Side-chain changes in a helical minibinder against an ester cyclase

The site on this ester cyclase from Sinomonas mesophila poses a problem of mixed chemistry. Its β-strands and adjoining loops present small and aliphatic side chains among acids and arginines, so a binder must cover nonpolar surface while accommodating nearby charges. All structures and outcomes here come from computational modelling, and none has been tested experimentally.

Target sequence: MTVEDVRRLDEDGVAAWDSHDPDRFVGMFADGFEFRESSLPEPLTTTDQVREYMNSWFTAFPDLHVAATDRVISDDSVAGEIEFTGTHTGPLTAGGQQIPATGKSVRSTAAYLFHVKDGKISSFSARPDTMDLMMQLGIMGSPSAGQ

Starting binder, 64 residues: MTTAEELNRLERMISQFRRLLNILSSSDYDGDDYNPAEQQVASEFLEQLQQLRLKLKKKFKEEQ

In silico complex, binder last:
């Protein structure tokens, strides 16, 4: 693939999240893909699992908005960062915890990395800034003393 | 964007994840349960970013 083809995949992935369209996102994945996320103990390996993961964010933040803020794009990979905003009006699973709606608005970030094989995403890794998110939700105060 | 500019952005990302890993592994951050999955994913990110850096450095050298 060209760098421009990989850039289009990246743009399509961000658009799928921003438009709350899990089918658009999972349609980009190759057979045998792995999806890792820092709050999940095991990778997700089916499109249904990824769809459920995305829908959990949309349930927690029905007004979720996602935009890319930085990226490095090669002919077979993207490393980037997104900013996301939303109002926490539904249940959220974060940091291994179930968090009932807080009503708080957030502006936080996530890092991501994906590789491409044969025009499809073969691996995807995401790392939301979970501590920042939980602090904005009012669930966590400052880090432990000594930070 | 040039390969040199991409390398600069990548070095910033690598530095950010190194600092994150130092914080997550610090003995001074006691009393909170570190999320083992968060440390594992951060380490994996850093490893993958370093592999991407090697690829981009090779590409930059070939362009010389």
């Amino acid at each position: 693939m060209t760098v421009e083809d990989v850039r289009r995949l990246d743009e399509d992935g961000v658009a799928a999240w921003d438009s709350h369209d899990p089918d658009r996102f999972v349609g980009m994945f190759a057979d045998g893909f792995e999806f890792r996320e820092s709050s999940l103990p095991e990778p997700l390996t089916t499109t249904d699992q990824v769809r459920e993961y995305m829908n959990s964010w949309f349930t927690a933040f029905p007004d979720l908005h996602v935009a890319a803020t930085d990226r490095v794009i090669s002919d077979d990979s993207v490393a980037g960062e997104i900013e996301f905003t939303g109002t926490h009006t539904g249940p959220l699973t974060a940091g291994g915890q179930q968090i009932p709606a807080t009503g708080k608005s957030v502006r936080s970030t996530a890092a991501y990395l994906f590789h491409v094989k044969d025009g499809k995403i073969s691996s995807f890794s995401a790392r939301p800034d979970t501590m920042d998110l939980m602090m904005q939700l009012g669930i966590m105060g400052s880090p432990s003393a000594g930070q | 964007m040039t390969t040199a500019e991409e390398l600069n952005r990548l070095e910033r990302m690598i530095s950010q994840f190194r600092r994150l890993l130092n914080i997550l592994s610090s003995s001074d951050y006691d009393g909170d349960d570190y999320n083992p999955a968060e440390q594992q994913v951060a380490s994996e990110f850093l490893e993958q970013l370093q592999q991407l850096r090697l690829k981009l450095k090779k590409k930059f050298k070939e362009e010389q």

The binder meets the site with two helices. Each variant is built on and compared with the current lead, initially the starting design. Changes always refer to binder residues.

F45L+L52A, both in helix 2, is predicted to destabilize the complex greatly. In the lead, F45 covers target A111 to L113 and S125 to R127, while L52 grazes the area around target V72. The variant cannot be placed reliably. Lost nonpolar bulk is a plausible cause, though either change could be responsible.

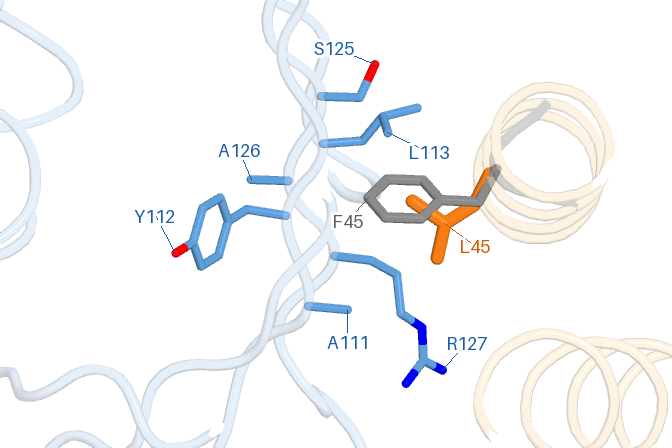
F45L overlaid on the earlier pose near target A111 to L113 and S125 to R127, with the old side chain gray, the new one orange and target residues blue. Here and below, any dashes link polar atoms that lie close in one sampled model; the description keeps to bonds found in a majority of the models.

R9E+L52Y is far inferior by the score. R9, in helix 1, forms a salt bridge with target D70 and a hydrogen bond to the R71 backbone. No dependable pose emerges for the variant. Glutamate might be repelled by D70, or tyrosine might be too large for position 52.

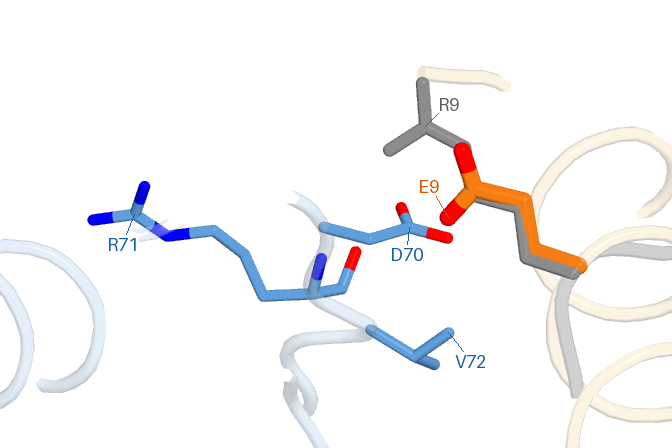
R9E overlaid on the earlier pose beside target D70, R71 and V72.

V41F+A42N gives a large predicted gain and becomes the current lead. V41, in helix 2, reaches only target S38 and R127, whereas phenylalanine extends to R36, E37 and S125 as well. A42 has no lasting contact, but asparagine hydrogen-bonds to R127. Broader coverage and a polar partner for the arginine probably both help, even though binder E38 loses its backbone hydrogen bond to target S38.

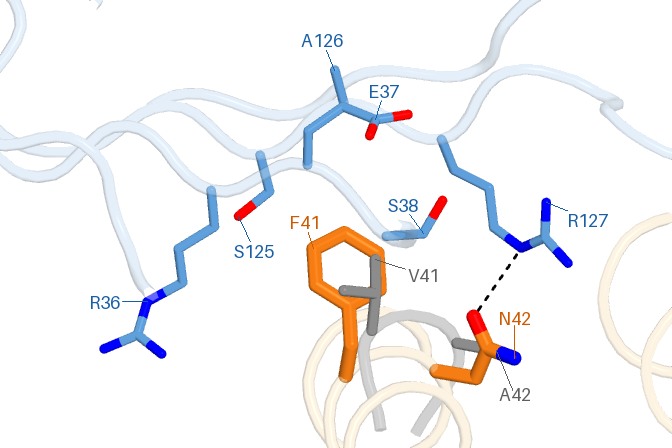
V41F+A42N with target R36 to S38 and S125 to R127.

L24Q+L49I underperforms by a wide margin in silico. In helix 1, Q24 turns a marginal contact with target R127 into a hydrogen bond. In helix 2, I49 rests against target L113 as the leucine does. These contacts do not explain the loss, although β-branched isoleucine is generally less suited to a helix.

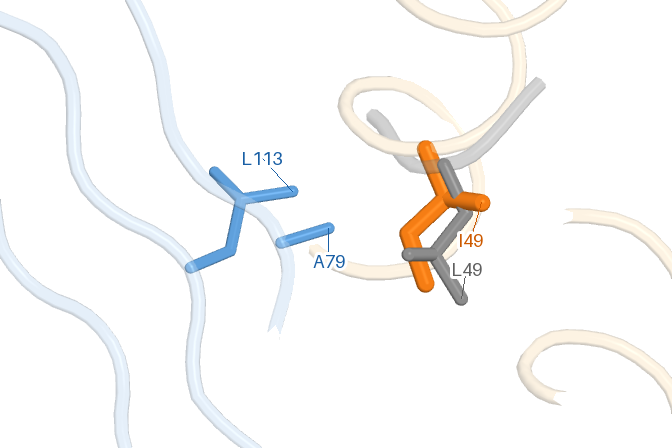
L49I near target A79 and L113.

L10W+F41L is expected to be a much weaker binder. L10, in helix 1, lies against target V72, and F41 spans two strands. The model finds no convincing arrangement for the variant. Tryptophan may crowd its site, or leucine may fail to replace the ring's broad face.

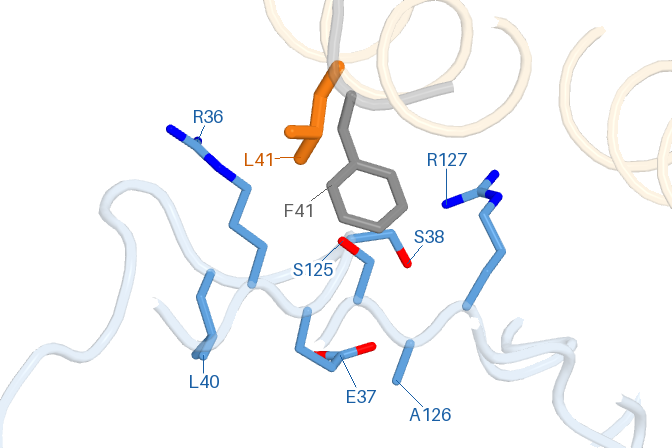
F41L among target R36 to S38, L40 and S125 to R127.

F41R+L52R also brings a large predicted loss. The ring at 41 and the leucine at 52, which now leans on target V72, both give way to charged side chains, and the pose becomes uncertain. An arginine at 41 could be repelled by target R36 and R127, while one at 52 would face nonpolar surface.

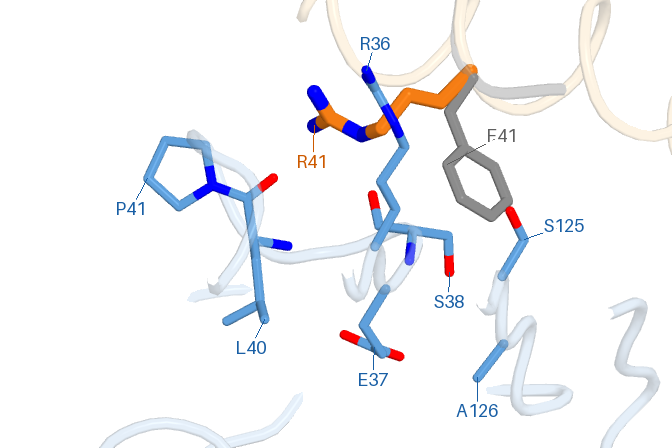
F41R overlaid on the earlier pose near target R36 to S38, S125 and A126.

F17T+Y34Q is predicted to stabilize the complex and is carried forward. F17, in helix 1, lies against target R127, and threonine replaces that contact with a hydrogen bond. Position 34, in helix 2, has no persistent target contact before or after. Binder L20 and F45 also engage R127, and binder E44 pairs with target R36. The hydroxyl is a plausible source of the gain, but Q34 may contribute indirectly.

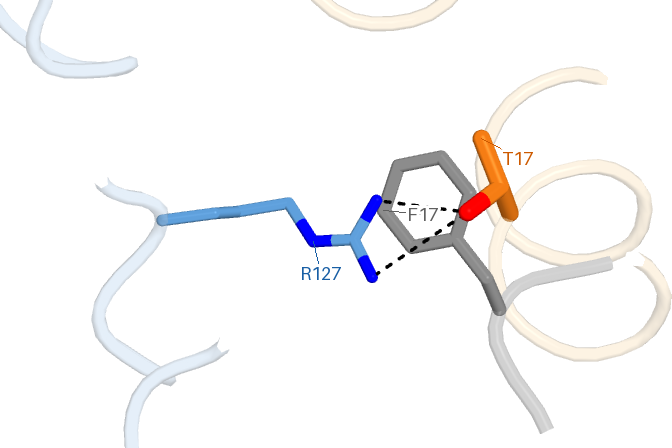
F17T beside target R127.

R9L+L56F outperforms the current lead in silico and replaces it. L9 gives up the salt bridge to target D70 but lies along D70, R71 and V72. Late in helix 2, L56 only brushes V72, whereas phenylalanine settles against V72 and S74. Binder E6 and L10 also meet V72, and binder R12 pairs with target E81. Fuller burial of V72 may account for the improvement.

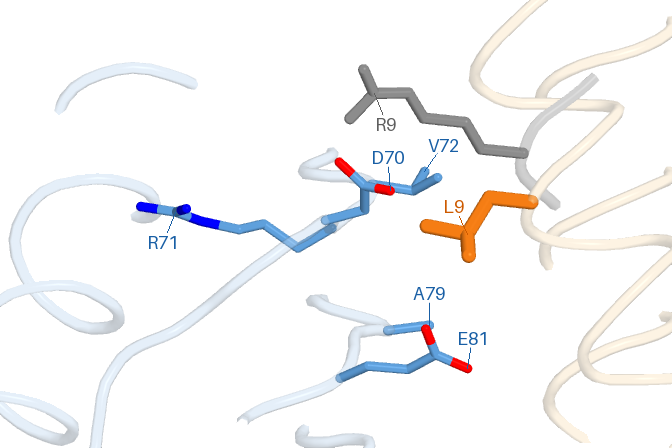
R9L with target D70 to V72, A79 and E81.

L20I+A37I leaves predicted stability about the same, so the lead is kept. Isoleucine at 20, in helix 1, preserves the contact with target R127. At 37, in helix 2, it extends alanine's contact with target P41 to S39 and L40, without evident benefit.

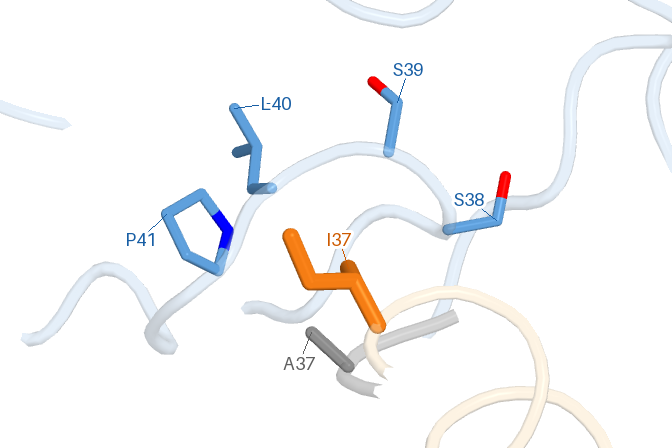
A37I against the target loop from S38 to P41.

R19G+A37I is level with the lead by the score. Position 19, in helix 1, has no regular target contact as either residue. I37 again covers more of the loop, and binder Q34 reaches target G95 and the S39 backbone. These additions may be worth little, or glycine's cost to the helix may offset them.

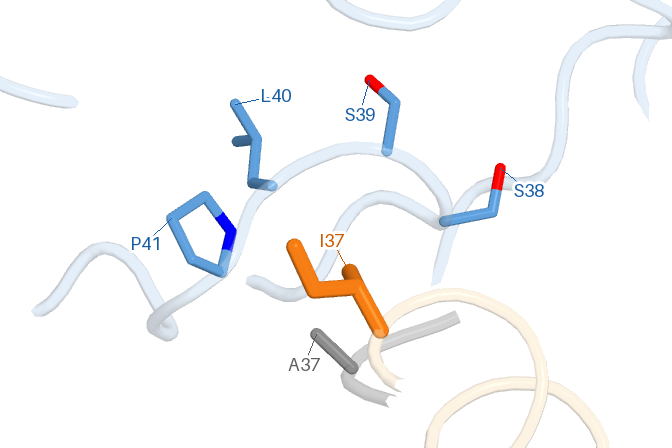
A37I beside target S38, S39, L40 and P41.

With F45M+Q48I, the binder is expected to be weaker. Methionine only skims target S125 and R127, losing the ring's hold on A111, Y112 and L113. One turn along helix 2, I48 touches target L113 and H115 but lacks glutamine's hydrogen bond to the histidine. Either loss could matter.

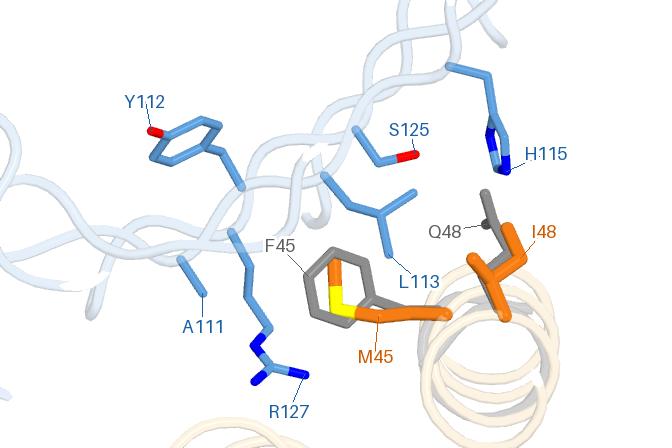
F45M+Q48I with target A111 to L113, H115, S125 and R127.

Q40R+E44D, both in helix 2, produces no clear predicted change. Q40 has no stable contact, and arginine merely grazes target P41. The shorter aspartate at 44 loses the salt bridge to target R36, which suggests that this pair contributes little.

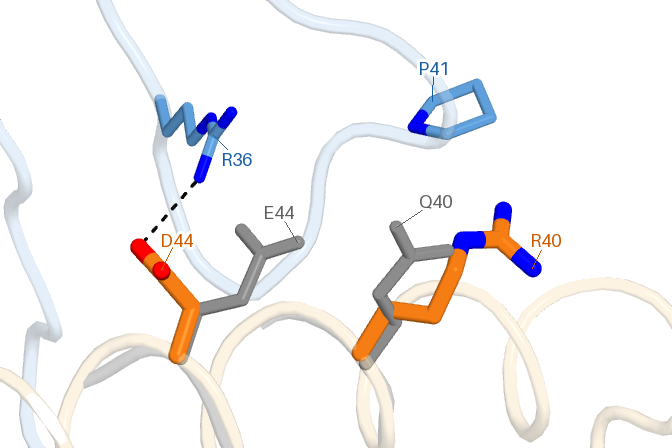
Q40R+E44D near target R36 and P41.

L9I+K55E performs much like the lead in silico. I9 keeps contact with target D70 and V72 but not R71. In helix 2, E55 replaces lysine's salt bridges to target D75 and D76 with a close approach of like charges. Water may screen the repulsion at this loop.

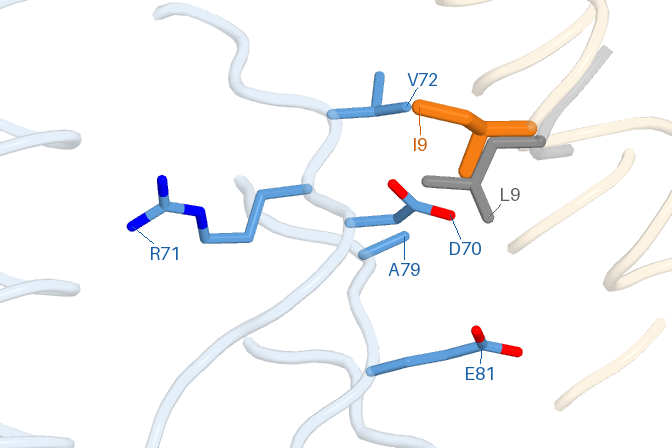
L9I with target D70 to V72, A79 and E81.

L9K+L20I is expected to bind about as well as the lead. Lysine restores a salt bridge to target D70 while still touching V72, and I20 stays against target R127. Binder R12 loses its pairing with target E81. Lysine's hydrocarbon stem may stand in for leucine.

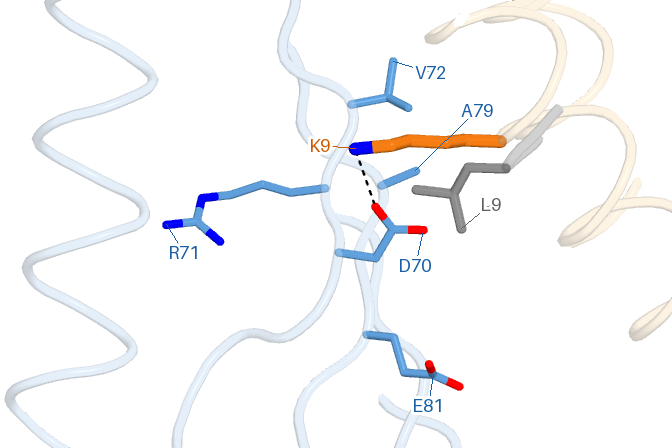
L9K near target D70 to V72, A79 and E81.

T17V+F45M is inferior by the score. Valine resembles threonine in shape but cannot hydrogen-bond to target R127, and M45 retains only target Y112. Binder N42 and Q48 also lose their hydrogen bonds to R127 and H115. Both variants carrying F45M fall behind, which points toward the ring, although neither isolates it.

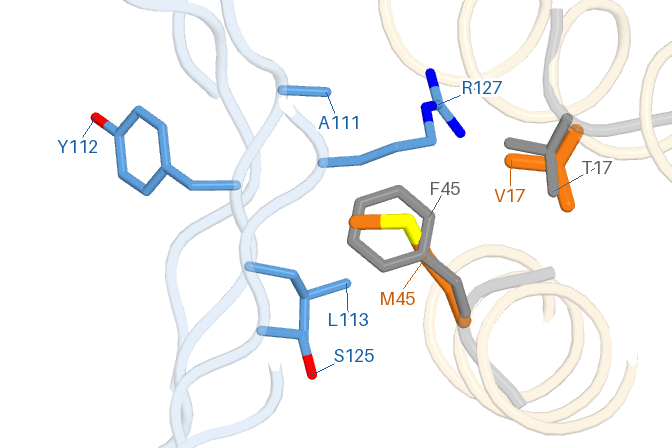
T17V+F45M with target A111 to L113, S125 and R127.

R12V+A37H is predicted to be roughly neutral. Valine at 12, in helix 1, abandons salt bridges to target D70 and E81. H37 touches target L40 and P41 and hydrogen-bonds to the S39 backbone. The effects may cancel, or both may be small.

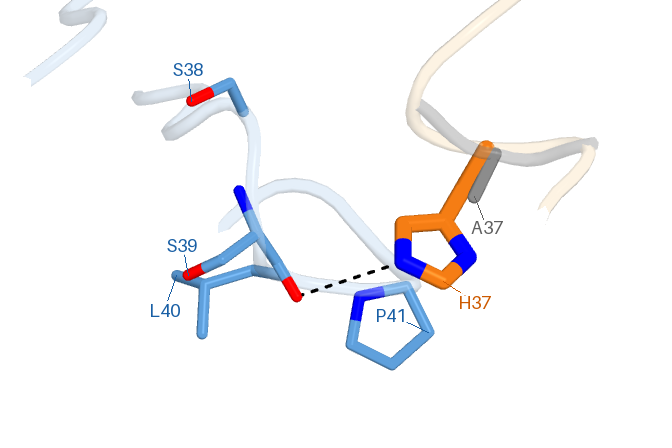
A37H against target S38 to P41.

Q16E+K55Q shows neither a clear gain nor a clear loss in silico. Position 16, in helix 1, remains marginal, brushing target R127 and no longer E81. Q55 gives up the salt bridges to target D75 and D76 and only skims S74. As with K55E, the result suggests that those bridges are dispensable.

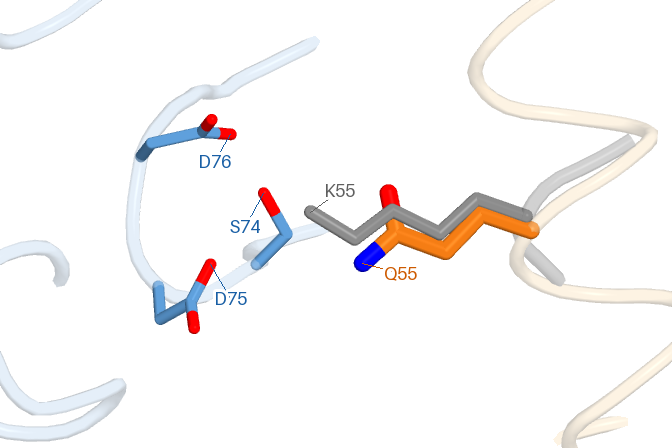
K55Q near target S74, D75 and D76.

The best design is therefore the lead carrying R9L+F17T+Y34Q+V41F+A42N+L56F. It has a confidently modelled interface and is expected to be a much stronger binder than the starting design.

Final sequence: MTTAEELNLLERMISQTRRLLNILSSSDYDGDDQNPAEQQFNSEFLEQLQQLRLKFKKKFKEEQ

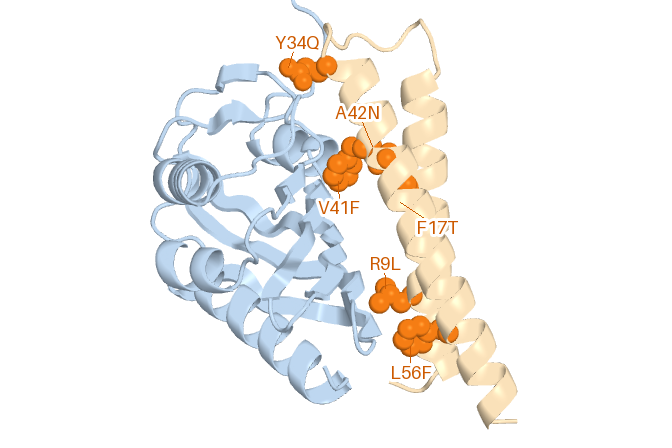
The final complex, with the target pale blue, the binder pale orange and side chains that differ from the start shown as orange spheres.

The predictions favor a binder that covers the target's strands with broad side chains and offers hydrogen-bond partners to target R127. Phenylalanines at binder positions 41 and 45 appear to carry the central contact, with threonine at 17 and asparagine at 42 serving the arginine. Around target V72, the favored set is L9, L10, L52 and F56, although position 9 also accepts isoleucine or lysine. Binder Q48 and L49 cover target L113, and the glutamine also bonds to H115.

Because changes come in pairs, these assignments remain inferences. The predictions argue against replacing either central ring, exchanging L52 for a much smaller, bulkier or charged residue, or removing the polar groups at 17 and 48. E9, W10, Q24 and I49 also occur only in strongly disfavored variants. Salt bridges from binder positions 12, 44 and 55 appear negotiable, and extra contact with the target's S39 to P41 loop brings no clear predicted benefit.